# Tuning a helical minibinder against a YdhG-like protein

The starting design is a 67-residue minibinder that lays its second and third helices across the strands and loops of its target, a YdhG-like domain-containing protein from Acholeplasma laidlawii. All structures and changes in binding described here come from computation, not measurement.

Target sequence: MSVKEVVFVAKFESVESYLNSLSGKSLKYVETIRSLILNLNKDIHEYSAYGLLAYKVNGYTCYIGGFANHVGIYGPISDVIKLYKEPLQSYKVSKGTIQFPLDKPLDLMLIEKIIKTSLHL

Starting binder sequence: MSPNEEALAELRKLMRAFVEDGAMTREEFDEHVQDLRDDGITNVNIVGIMKDLLPNARLAKREAEAQ

In silico complex, binder last:
């Protein structure tokens, strides 16, 4: 890995620097989900990694990220997505990725359930 | 070898690990990786994310077997 690419991978070395890279609805939605996650459990370790925000507790990790047209939740296991299949049927979902569009209100109750289940809380 | 080429080689190794562990099929792995790429996440960062997710799958399997 070249020095240049190591630097680009690490450009968001803090949660604050990552959040400062976002704006508009993307920032608002990421901050909302961040607050939800941090209120779930005091032992959750928050850090910035891979151009995302990461949340780790008891060996489980999930990520959130803001993009042009959605916020993404990454790291749910397929069993979590299967468990919430019906409420997720209108969202773009893959094995470990769920996208919440910025042109729709966040479903915070659903997101809370997904995150709690993914982190085994 | 470039960092992107190294990342692609590492993704192939990770795909085999997920498949061998039964955590994902090849098709599920490739779809997950493509979704991350479509969001503009680099292959180097995708390697990091997928490396972190493999322990989640292994830990979840161990907990399910204990029940």
């Amino acid at each position: 890995m070249s020095v240049k690419e190591v630097v680009f991978v690490a450009k968001f070395e803090s949660v604050e620097s990552y959040l400062n890279s976002l704006s508009g609805k993307s920032l608002k939605y990421v901050e909302t989900i961040r607050s939800l996650i941090l209120n779930l459990n005091k032992d959750i370790h928050e850090y910035s990694a891979y151009g995302l925000l990461a949340y780790k507790v008891n060996g489980y990790t999930c990520y959130i990220g803001g993009f042009a047209n959605h916020v993404g939740i990454y790291g749910p296991i397929s069993d979590v997505i299967k468990l919430y299949k019906e409420p997720l049927q209108s969202y773009k979902v893959s094995k470990g990725t769920i996208q919440f569009p910025l042109d729709k209100p966040l479903d915070l109750m659903l997101i809370e359930k997904i995150i709690k289940t993914s982190l085994h809380l | 070898m470039s960092p992107n080429e190294e990342a692609l080689a590492e993704l192939r190794k990770l795909m085999r690990a997920f498949v061998e562990d039964g955590a994902m099929t090849r098709e599920e792995f490739d779809e997950h990786v493509q979704d991350l790429r479509d969001d503009g996440i680099t292959n180097v960062n995708i390697v990091g994310i997928m490396k972190d997710l493999l322990p989640n799958a292994r830990l979840a399997k161990r907990e399910a077997e204990a029940q």

Along helix 2, the binder's E28 forms a salt bridge with target K95, while its H32 and D35 hydrogen-bond to target T97 and S94, respectively. Binder L36 rests against target Y74, and binder D39 hydrogen-bonds to target H70, Y74 and Q99.

Helix 3 covers a surface rich in tyrosine. Binder I49 nestles among target Y50, L52 and Y63, binder D52 hydrogen-bonds to that same Y63, and binder N56, L59, A60 and E63 gather around target Y60.

Each design below mutates the best binder so far, called the reference, and is compared with it.

## 1. H32T

Applied to the starting design, H32T is predicted to favor binding. The histidine in helix 2 lies against target G96 and hydrogen-bonds to target T97, whereas threonine keeps only the G96 contact. The gains appear nearby: binder D35 adds a salt bridge to target K92 and a hydrogen bond to target T97, which binder L36 now also touches. The benefit may therefore come from how the neighbors settle. H32T is carried forward.

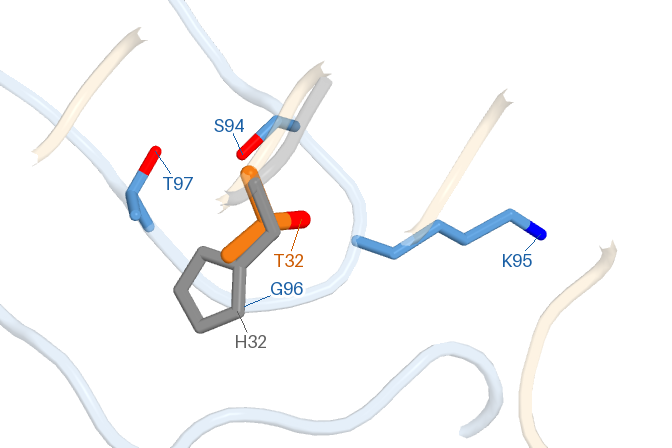
H32T near target S94, K95, G96 and T97, with the old side chain in gray, the new one in orange and target residues in blue. The close-ups each come from a single predicted structure, whose polar contacts are dashed; the text counts only contacts that most of the models share.

## 2. D52I

The binder with D52I is expected to underperform the reference. Aspartate at this helix 3 position touches target Y63 and hydrogen-bonds to it. Isoleucine reaches more widely, across target Y50, T61 and Y63, but its side chain cannot accept a hydrogen bond. The added nonpolar contact apparently does not repay that loss, and D52 stays.

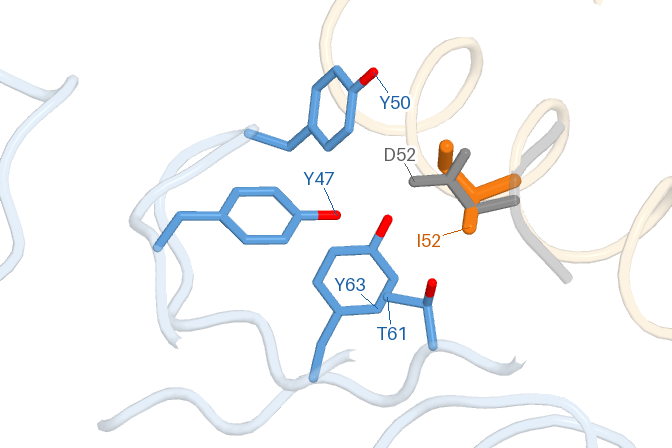
D52I beside target Y47, Y50, T61 and Y63.

## 3. L53D

The short version for L53D: binding is predicted to worsen. Leucine in helix 3 sits against target G75, and aspartate contacts both G75 and the adjacent P76. Binder T32 and D52 even gain hydrogen bonds, to the target's G96 backbone and Y50, respectively. A plausible cost is that the new carboxylate sheds water without finding a positive partner. L53 is retained.

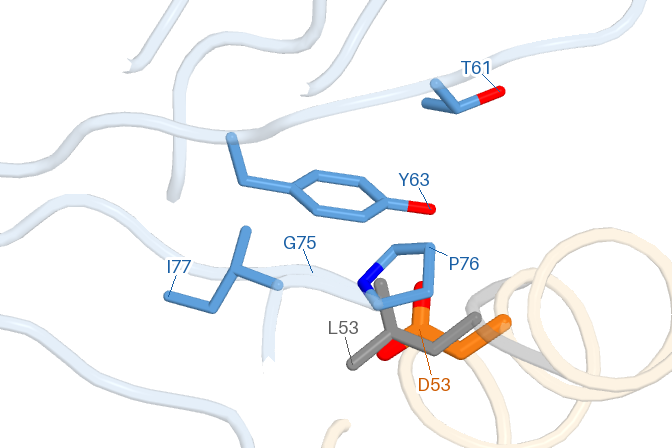
L53D with target T61, Y63, G75, P76 and I77.

## 4. D35Y

Applied to the reference, D35Y improves modelled binding. The helix 2 aspartate makes a salt bridge with target K92 and hydrogen bonds with target S94 and T97. Tyrosine trades these for contact along target K92, V93, S94 and T97. Meanwhile, binder T32 gains a hydrogen bond to the target's G96 backbone, and binder L36 loses touch with target T97.

Polar pairs on a surface compete with water, so a broad ring covering this loop may be worth more than they are. The reference now carries H32T+D35Y.

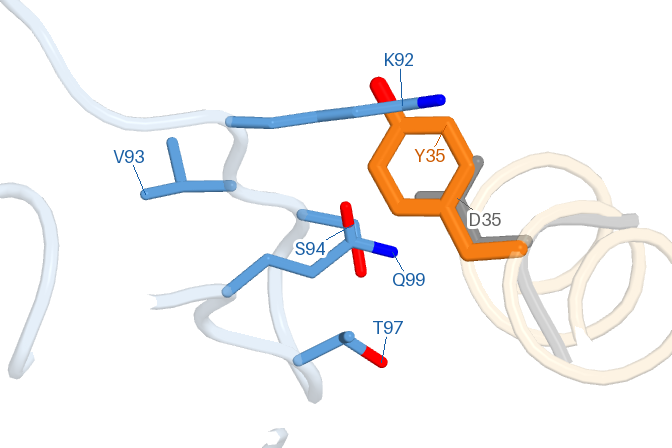
D35Y alongside target K92, V93, S94, T97 and Q99.

## 5. L36I+D52N

The binder with L36I+D52N falls far short of the reference in predicted binding. In the reference, binder L36 meets target Y74 and binder D52 hydrogen-bonds to target Y63. Both mutations look mild, one moving a branch point and the other removing a charge. Yet the variant cannot be placed reliably on the target, so no new contacts explain the loss or show which mutation is responsible. Neither is kept.

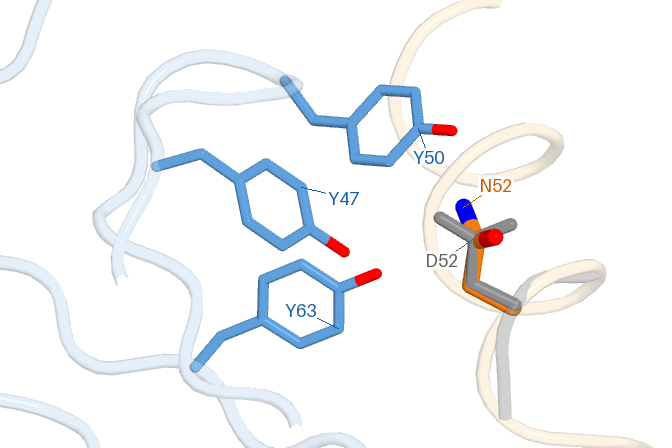
D52N near target Y47, Y50 and Y63, with the variant overlaid on the earlier design's pose.

## 6. D52M+A60Y

For D52M+A60Y, the prediction is weaker binding. Both sites are in helix 3. Methionine stays against target Y63 but gives up the hydrogen bond. Binder A60 only grazes target Y60, and the tyrosine replacing it finds no lasting partner. The missing bond echoes D52I, although this design cannot separate the two mutations. The reference is unchanged.

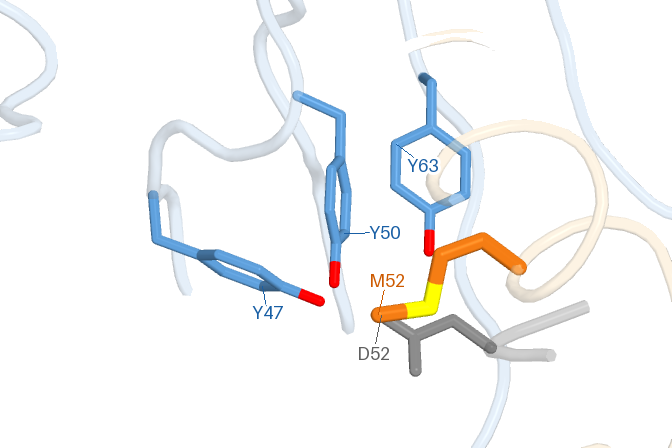
D52M beside target Y47, Y50 and Y63.

## 7. T42S

Applied to the reference, T42S is computed to be binding-neutral. Position 42 lies in the binder's loop between helices 2 and 3, where neither threonine nor serine makes steady contact with the target. Removing a methyl group there seems to matter little, and T42 stays.

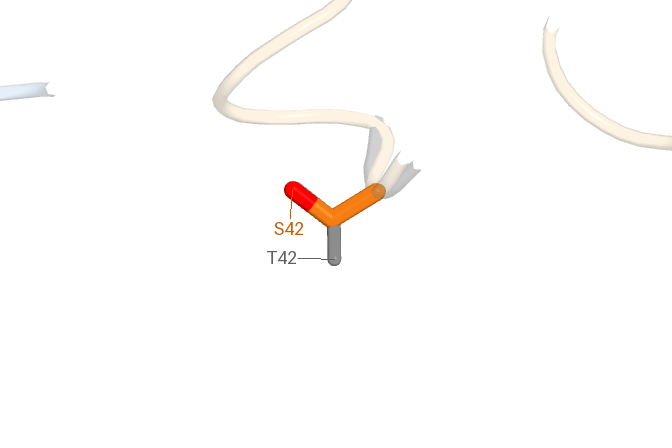
T42S in the binder, with no target residue close enough to be drawn.

## 8. T32F

The binder with T32F is expected to roughly match the reference. Threonine touches target G96 and hydrogen-bonds to its backbone and to target S94. Phenylalanine loses these bonds but keeps the G96 contact and reaches target Y74, so aromatic contact may offset the polar loss. Since a large ring is tolerated, smaller size alone is unlikely to explain the earlier gain from H32T. T32 remains.

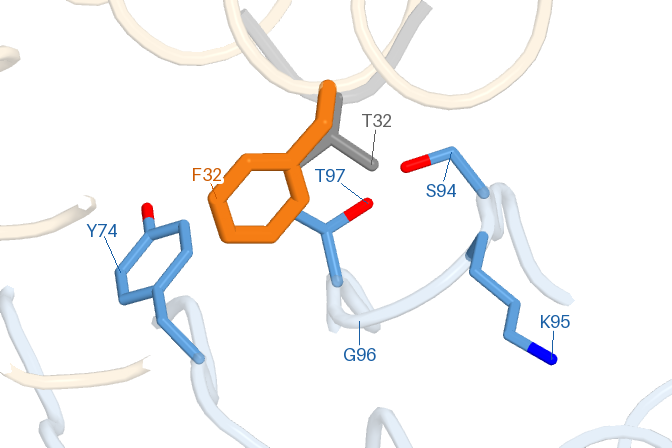
T32F among target Y74, S94, K95, G96 and T97.

## 9. D39L

The short version for D39L: much worse predicted binding. Aspartate, near the end of helix 2, leans on target F67 and hydrogen-bonds to target H70 and Y74. Leucine, though similar in shape, preserves only the F67 contact.

The effects spread along the helix. Binder Y35 leaves target K92 and picks up target H70, Y74 and Q99, while binder T32 loses its hold on target G96. This suggests that the aspartate's hydrogen bonds help position helix 2. D39 is retained.

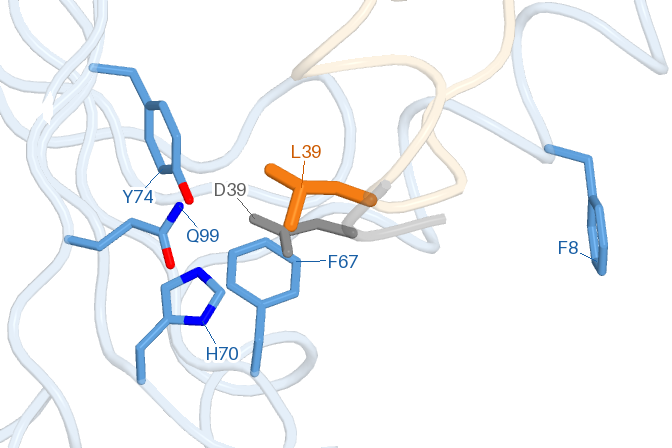
D39L with target F8, F67, H70, Y74 and Q99.

## 10. D39G

Applied to the reference, D39G is predicted to strongly disfavor binding. Glycine merely brushes target F67 and H70, and the hydrogen bonds to target H70 and Y74 disappear, as does the bond from binder T32 to the target's G96 backbone. Glycine may also loosen the helix, but leucine suits helices and fares badly too, so the missing carboxylate is the simpler shared explanation. D39 again stays.

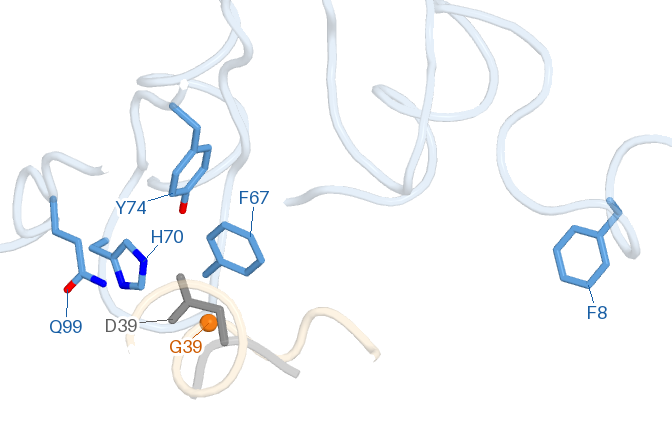
D39G with target F8, F67, H70, Y74 and Q99.

## 11. G48E

The binder with G48E trails the reference by a wide margin in modelled binding. This helix 3 glycine makes only glancing contact with target Y50 and Y63. Glutamate presses against Y50, while farther along the helix binder L59 loses contact with target G59. The side chain may crowd the tyrosine and nudge the helix, besides bringing an unpaired charge. It is not kept.

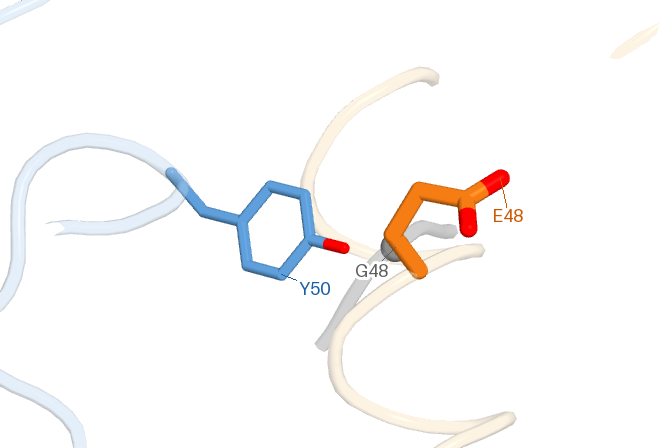
G48E next to target Y50.

## 12. G48I

For G48I, the forecast is worse binding. Isoleucine also replaces glycine's light touch with direct contact on target Y50, though the loss is smaller than with glutamate. Together, the two designs suggest that there is little room for a bulky side chain here, with charge perhaps adding to the penalty. G48 stays.

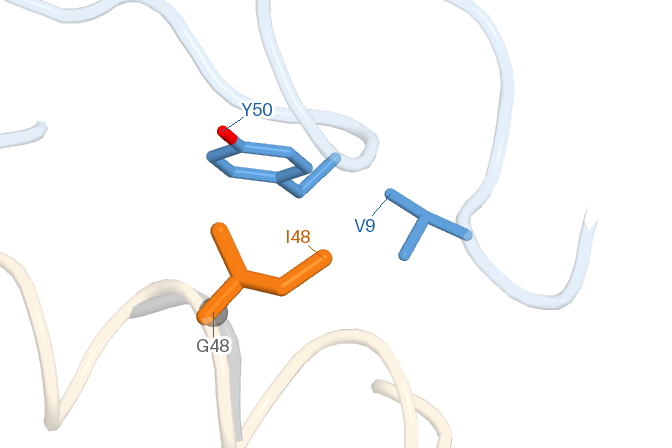
G48I next to target V9 and Y50.

## 13. Y35I+D39W

Applied to the reference, Y35I+D39W sharply lowers predicted binding. The pair removes from helix 2 both the ring covering the target's K92–S94 stretch and the carboxylate bonded to target H70 and Y74. No dependable bound arrangement emerges, so the new contacts are unknown. The result agrees with the other D39 replacements, but each mutation's share is unresolved. Both are dropped.

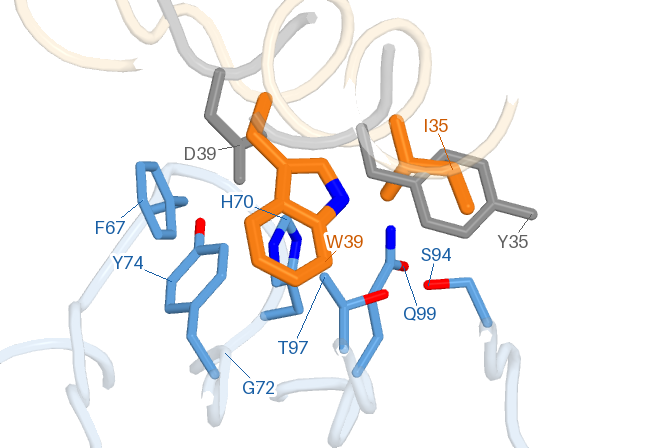
Y35I+D39W with target F67, H70, Y74, S94, T97 and Q99.

## 14. M24A+E28Q

The binder with M24A+E28Q is expected to do far worse than the reference. Binder M24, in the loop before helix 2, and binder E28, within that helix, both lie against target K95. Alanine removes most of one side chain, and glutamine neutralizes the other. The variant's placement is too uncertain for contacts to explain the loss, and neither mutation can be singled out. The reference stands.

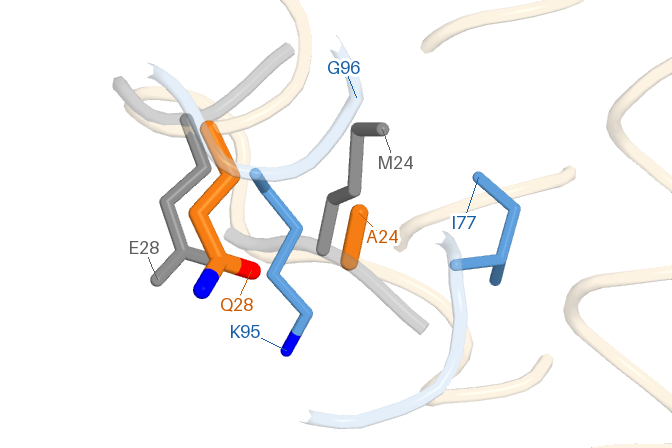
M24A+E28Q near target I77, K95 and G96, with the variant overlaid on the earlier design's pose.

## 15. L59I

In brief, L59I is predicted to weaken binding. Leucine, late in helix 3, spans target G59 and Y60, whereas isoleucine contacts only Y60. Branching closer to the backbone probably fits this spot less well, even though size and hydrophobicity hardly change. L59 is retained.

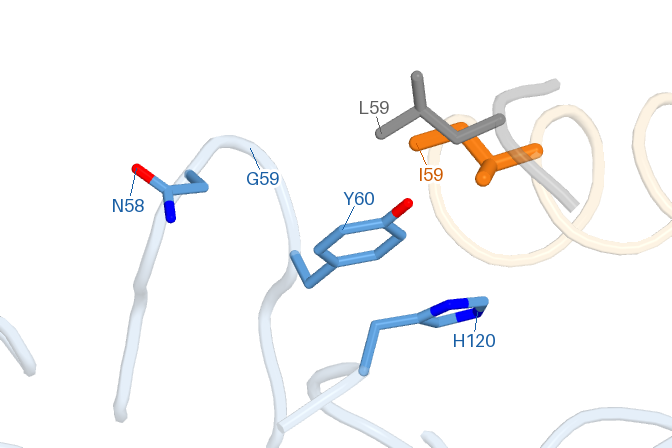
L59I beside target N58, G59, Y60 and H120.

## 16. E28R+P55S

Applied to the reference, E28R+P55S is predicted to strongly favor binding. Arginine in helix 2 lies against target K95, as glutamate does, and neither proline nor serine at binder position 55 has a persistent target contact. Elsewhere, binder L36 regains target T97 and binder D52 picks up target T61.

These contacts do not readily explain so large a gain, especially with a positive side chain now beside a lysine. Replacing proline restores a backbone NH within helix 3 and might let it sit better, but neither mutation is tested alone. Both are carried forward.

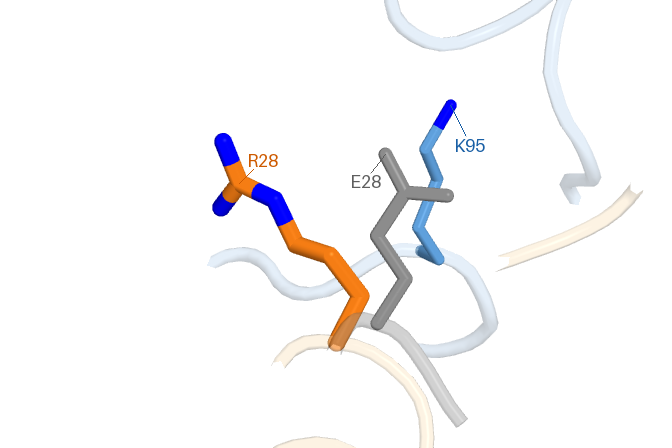
E28R next to target K95.

## The resulting binder

The best design overall is design 16, which carries E28R+H32T+D35Y+P55S. It is predicted to bind far better than the starting design, and its interface is modelled with confidence.

Final binder sequence: MSPNEEALAELRKLMRAFVEDGAMTRERFDETVQYLRDDGITNVNIVGIMKDLLSNARLAKREAEAQ

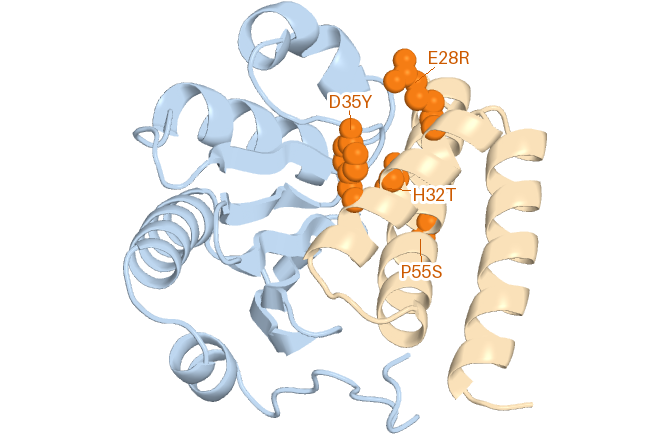
The whole final complex, with the target in pale blue, the binder in pale orange and the side chains that differ from the start as orange spheres.

## What this target wants

On binder helix 2, the predictions favor aspartate at 39 to hydrogen-bond with target H70 and Y74, and tyrosine at 35 to cover target K92, V93 and S94. Binder position 32 is more permissive: threonine improves on histidine, and phenylalanine does about as well as threonine. Binder L36 against target Y74 and T97, and binder M24 against target K95, are prudent to keep, though each is changed only as part of a pair.

On binder helix 3, the predictions favor glycine at 48 beside target Y50, aspartate at 52 to bond with target Y63, leucine at 53 over target G75, and leucine at 59 across target G59 and Y60. Binder I49, N56 and E63 also line the interface but are untested. Binder R28 and S55 are favored together.

The changes to avoid, by these predictions, are removing the carboxylates at binder positions 39 and 52, adding bulk at 48, placing a negative charge at 53 and moving the branch point at 59.